# Substitutions in a minibinder against a bacterial VOC domain-containing protein

The target is a bacterial VOC domain-containing protein: MIKVQAMFPMMVTPKLQIIKDYYHTVFGFTAVFYQEDFYLHLVQPSSGVQLGFLHPNHPSQPDFLHPKMEQDGYVISLEVDDARAAYTYAQAQELDIVMHYKEEQWGQRHFILQDPAGFKIDVVEHFQV

The starting minibinder is: GNPGMRHSDAELVRMQQAAAEINELVKKGEVKTMADAEAVRDQYDLSPPGKQQVKWVASINLQ

Co-folded model of the target and the binder:
């Protein structure tokens, strides 16, 4: 059995500068490492949540990490304590909302953003049904 | 206060410094293995989570 100690996604996009600024402004991520033609490693300091972004075609990486990542078929879920407040902020900042705020009967309040690279972010609050 | 804060501002700076130094030493050919990178990282005062993040960045750089 392989024992897992940590997890974070690594997504391939050329838009590292824009991504760095977006996740800092919107979610309070800080770059632990940034080189614009290579790699961006983000941490959200209050939660410890991590995201990785890799520039396409970097010769240090295996071939399957050279293509730009497909923008459909997945979503990154970021859990928040108040999805309504987050949605009000997203509207006020004119962020790219691709699914408007709704409450699900299974115990989620959420909406979906598209980031500047086209990646989808599900901003989700869990509540007791 | 931020209950559950993983990294202080001071630790974030030390993590950034460690990651940057390792990257430069890899470019110079002075760090070639993960053991080399960890020896550099371990000269910084980092929490276990901070050490793990610097290790991940180093693994990307060691290609």

All structures and effects on binding are a prediction model's plausible guesses, not measurements.

## M15Y

The first variant replaces M15, in binder helix 1, with tyrosine. The starting design, the initial incumbent, cannot be placed reliably on the target, so its contacts are unknown. The variant is predicted to bind worse and is dropped. Its placement is also uncertain, leaving the loss unexplained.

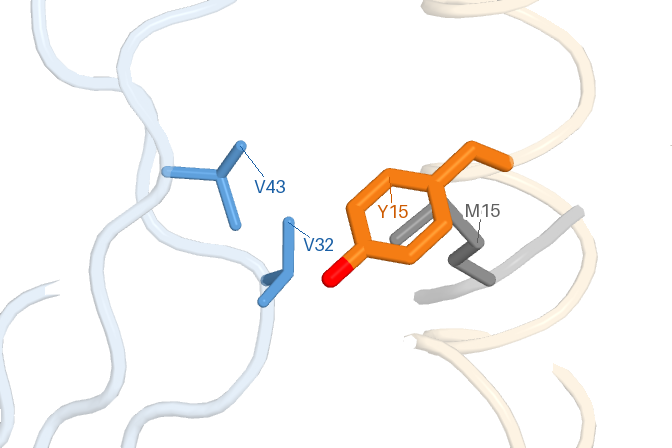
M15Y, with the old side chain in gray, the new one in orange, and target V32 and V43 in blue. Dashes in these pictures mark polar contacts in a single prediction; some don't hold up in repeat predictions, and the text doesn't count them.

## M5Y

Tyrosine next replaces M5 in the binder's N-terminal loop, another residue without known partners. Predicted affinity is about the same, and the incumbent stays. No dependable binding mode emerges.

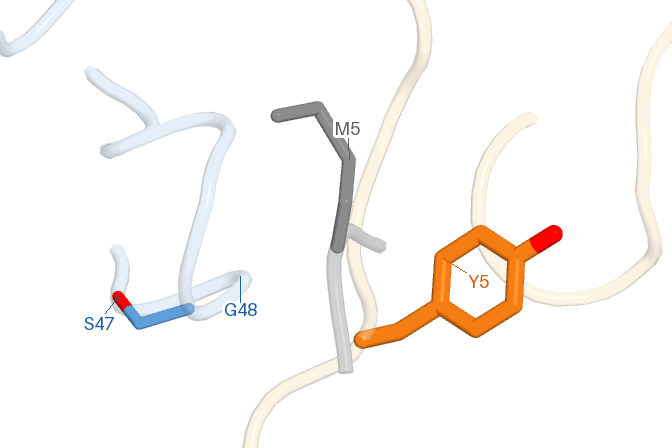
M5Y near target S47 and G48, with the old binder overlaid on the new pose.

## W56N

In binder helix 3, W56, whose contacts are likewise undefined, becomes asparagine. The substitution is expected to leave affinity largely unchanged and is not kept. N56 does rest against target F8 and hydrogen-bond to target Q50, but these contacts bring no evident advantage.

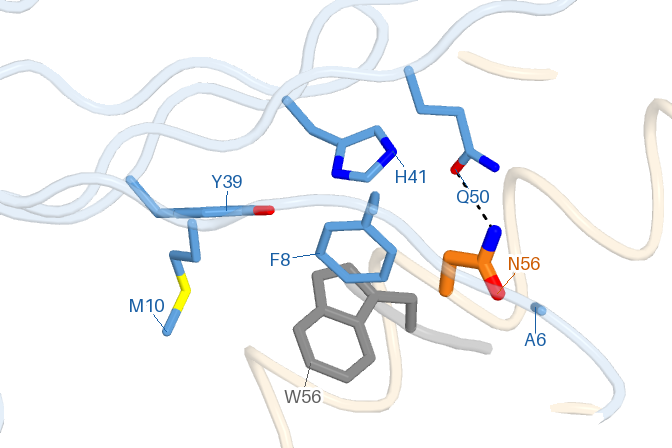
W56N among target A6, F8, M10, Y39, H41 and Q50.

## Q16W

Binder Q16, in helix 1 and with no assignable contacts, becomes a bulky tryptophan. This is predicted to destabilize the complex, so glutamine remains. The variant's orientation is too uncertain to suggest a cause.

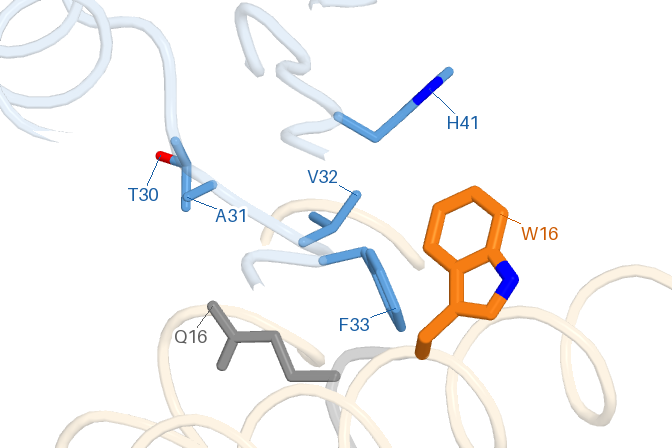
Q16W beside target T30, A31, V32, F33 and H41.

## H7N and I60L

This variant pairs H7N in the binder's N-terminal loop with I60L in helix 3; neither original residue has established partners. Together they are expected to reduce affinity and are discarded. Binding geometry remains unresolved, and either could be responsible.

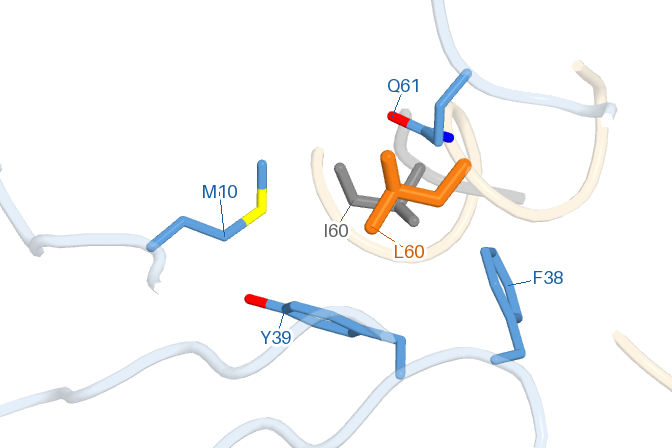
I60L with target M10, F38, Y39 and Q61.

## N61F

Phenylalanine replaces the polar N61 near the end of binder helix 3, again from an unknown contact environment. The variant is predicted to bind far better and becomes the incumbent. F61 lies against target F33 and F38. Burying a ring against this aromatic pair probably anchors the binder in a defined orientation.

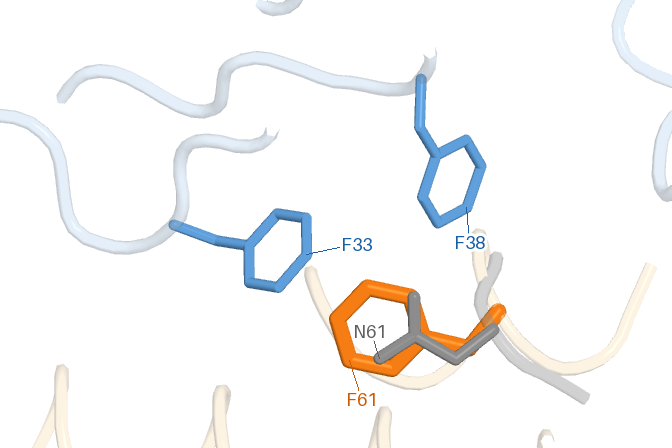
N61F beside target F33 and F38.

## A20E and K27R

Binder helix 1 receives A20E and K27R, where the alanine only grazes target F33 and the lysine brushes target Q35. Predicted stability hardly moves, and neither is retained. E20 still only skims target F33, while R27 has no persistent partner, suggesting that both positions are peripheral.

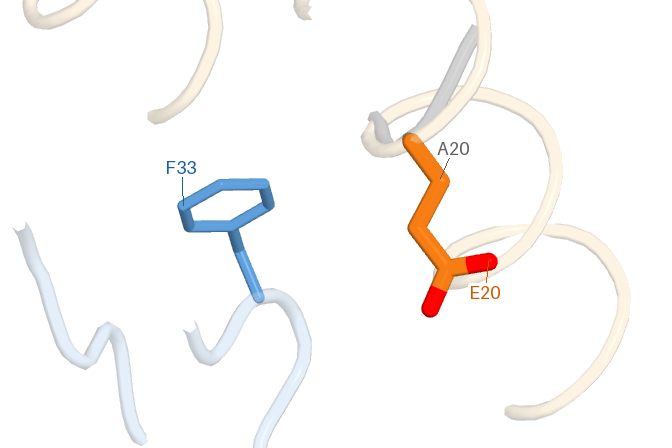
A20E near target F33.

## M5W

Binder M5, which in the incumbent touches target P45, becomes tryptophan. The variant is predicted to bind about equally well, so methionine stays. W5 spans target P45 and S46, and binder R6 gains a backbone-to-backbone hydrogen bond with that serine. As with tyrosine, an aromatic ring here seems to offer little.

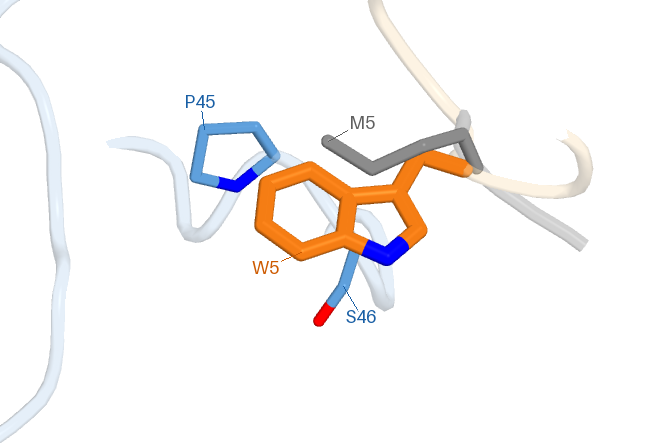
M5W at target P45 and S46.

## N23Y and W56N

N23Y alters a binder helix 1 residue that touches target F33, while W56N removes a ring contacting target A6, F8 and Q50. The pair is predicted to stabilize the complex, and both are carried forward.

Y23 reaches target F33, Q35 and F38. N56 keeps target F8 and hydrogen-bonds to Q50, although binder H7 loses target V43. Wider coverage of the aromatic patch is a plausible cause, but W56N was neutral only in a different background, so the credit cannot be divided.

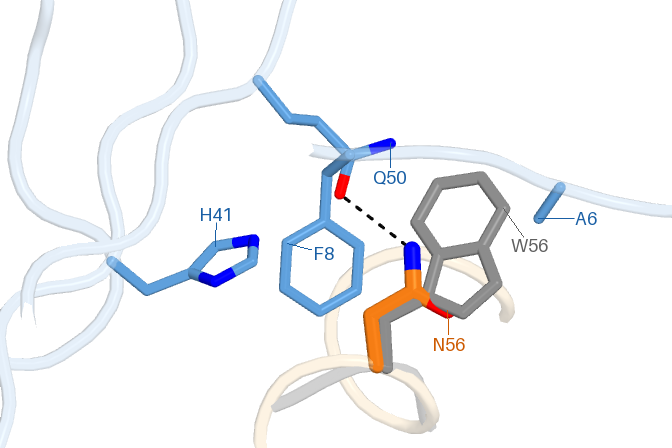
W56N with target A6, F8, H41 and Q50.

## Q53V

Valine replaces Q53 in binder helix 3. The glutamine hydrogen-bonds to target H41 and the G48 backbone, and leans on target V43 and Q50. The substitution is expected to enhance affinity greatly and joins the incumbent.

V53 contacts target V32 and Q50. Binder R6 gains a backbone hydrogen bond with target S46, while binder V57 loses target V32. A compact nonpolar group may suit these strands better than an amide, whose hydrogen bonds must repay the cost of shedding water.

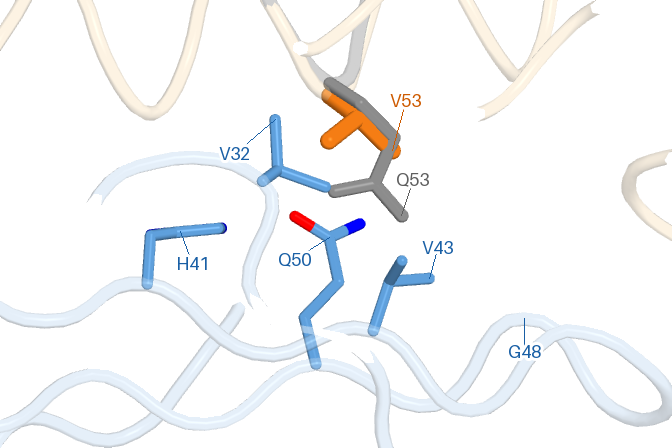
Q53V among target V32, H41, V43, G48 and Q50.

## A19F and Q63L

A19F enlarges a binder helix 1 residue touching target F33, and Q63L changes the binder's C-terminal residue, which meets target Q61. The variant is predicted to bind far worse and is rejected.

F19 contacts target V32 and F33, and L63 shifts to target P62. Binder V57 gains target Y39, but binder M15 and V53 lose target V32, and binder Q52 loses target A6. The new ring may displace its neighbours, although Q63L could also contribute.

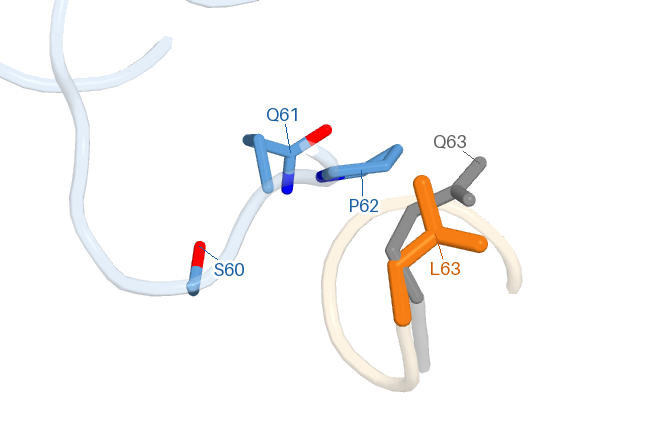
Q63L beside target S60, Q61 and P62.

## Q16F and F61P

Binder Q16, which hydrogen-bonds to the target A31 backbone and touches V32, becomes phenylalanine. Binder F61, seated against target F33 and F38, becomes proline. The combination is predicted to destabilize the complex, and the incumbent stands.

F16 meets target V32 and F33 without the hydrogen bond, and P61 retains only target F38. Binder V53 trades target V32 for V43, while binder R6 and H7 lose contacts with target S46 and P45, respectively. The missing bonds, reduced aromatic packing and proline's tendency to disturb helices could all matter.

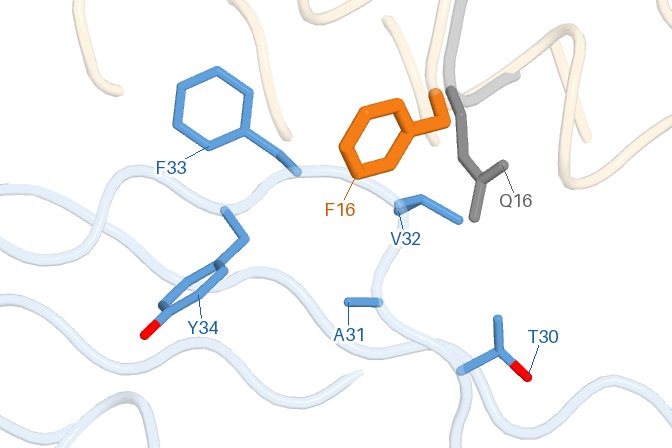
Q16F alongside target residues T30 to Y34.

## V53L and N56H

In binder helix 3, V53L lengthens a side chain touching target V32 and Q50, and N56H replaces one that contacts target F8 and hydrogen-bonds to Q50. The substitutions are expected to reduce affinity, so neither is kept.

L53 adds target H41 and V43, but H56 keeps only target F8, and binder Q52 loses target A6. Crowding or the lost hydrogen bond may outweigh the extra packing.

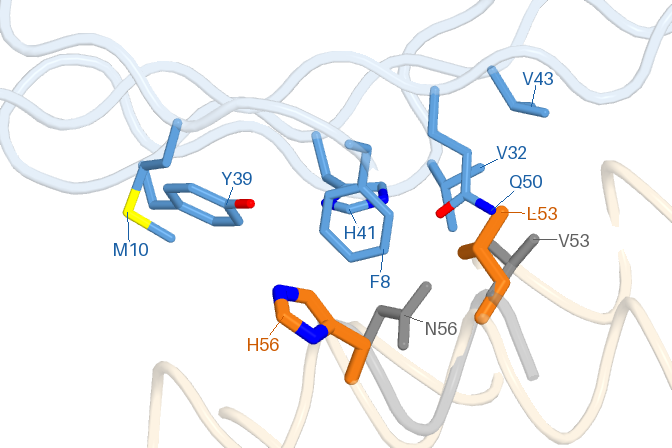
V53L and N56H with target residues including F8, V32, H41, V43 and Q50.

## Y23F and E38L

Y23F removes the hydroxyl from the binder ring facing target F33, Q35 and F38, while E38L alters a helix 2 residue with no lasting target contact. Expected affinity is essentially level, leaving the incumbent in place. F23 keeps the same partners and binder L38 gains none, suggesting that the hydroxyl is dispensable.

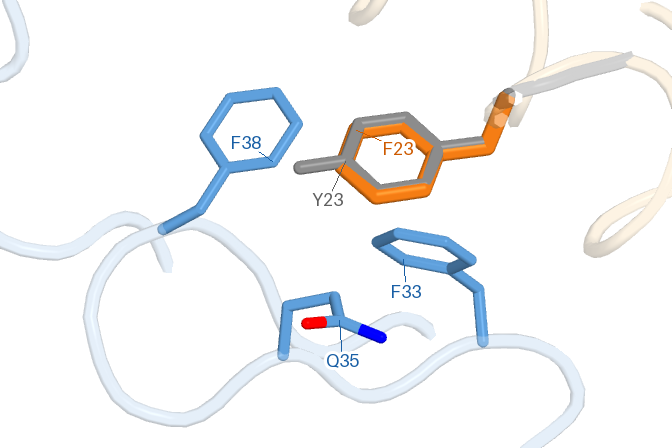
Y23F against target F33, Q35 and F38.

## M5D and A19N

Binder M5, now touching target P45 and S46, becomes aspartate, and binder A19, against target F33, becomes asparagine. This variant is predicted to bind better and takes over as incumbent.

D5 retains only target S46, while N19 keeps target F33 and hydrogen-bonds to the V32 backbone. Binder V53 moves from target V32 to V43, and binder H7 loses its packing against target P45. Satisfying a strand's backbone may explain the gain, though aspartate may also suit the loop; neither substitution is tested alone.

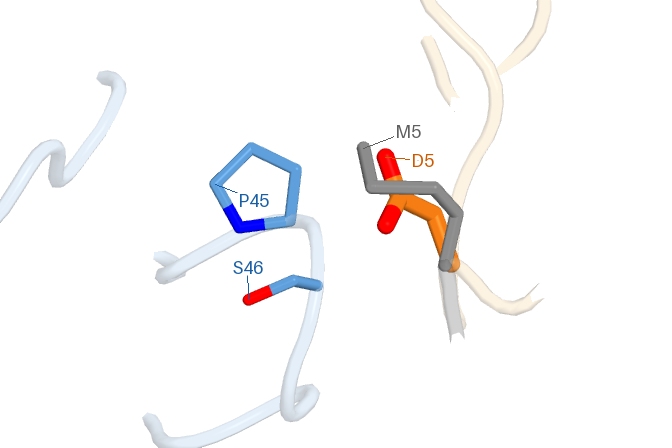
M5D near target P45 and S46.

## V53L and Q63L

Leucine replaces both binder V53, which contacts target V43 and Q50, and binder Q63, which contacts target Q61 and P62. The pair is predicted to destabilize the complex and is set aside.

L63 keeps the same partners and L53 adds target V32 and H41, but binder Q52 loses target A6 and binder I60 loses target F8. Both V53L variants lose that A6 contact, hinting that leucine pushes helix 3 outward, though neither isolates it.

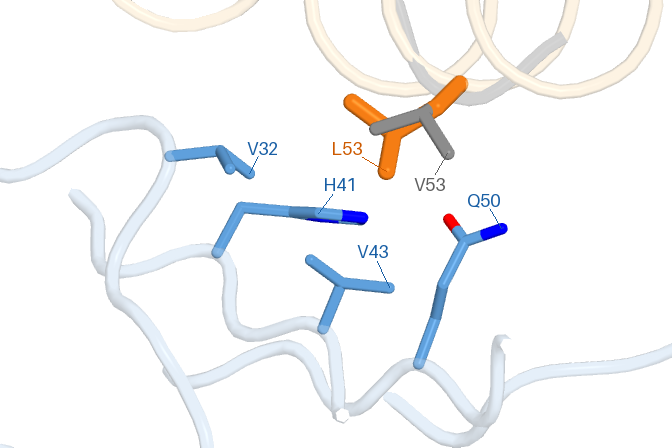
V53L among target V32, H41, V43 and Q50.

## The final design and the target's preferences

The best design carries M5D, A19N, N23Y, Q53V, W56N and N61F, and is predicted to bind far better than the start: GNPGDRHSDAELVRMQQANAEIYELVKKGEVKTMADAEAVRDQYDLSPPGKQVVKNVASIFLQ

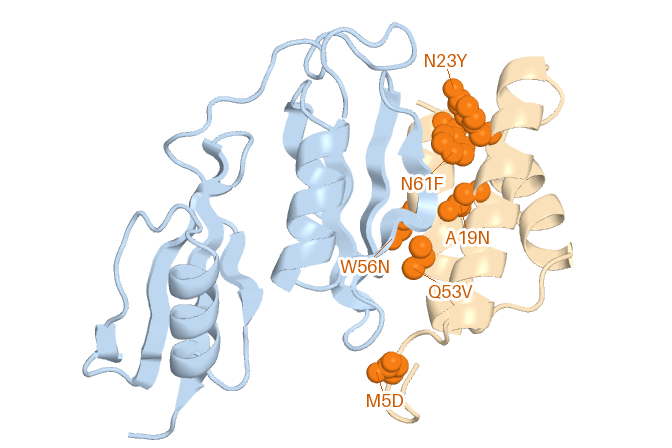
The final complex, with the target pale blue, the binder pale orange and side chains that differ from the start as orange spheres.

The predictions most clearly favor phenylalanine at binder position 61, against target F33 and F38, and a compact valine at 53, against target V43 and Q50. An aromatic ring at binder position 23 and the nonpolar V57 and I60 complete the cover of the aromatic patch.

Around this core, they favor hydrogen-bonding amides: binder Q16 and N19 at the backbone of target A31 and V32, and binder N56 at target Q50, although much of this evidence comes from paired substitutions. Binder R6 and H7 hold the target's P45–S46 loop through backbone hydrogen bonds.

The predictions disfavor aromatic bulk at binder positions 15 and 16 and, less certainly, phenylalanine at 19, leucine at 53 or 63, histidine at 56 and proline at 61. Aromatics at 5 and the substitutions tried at 20, 27 and 38 offer no predicted benefit.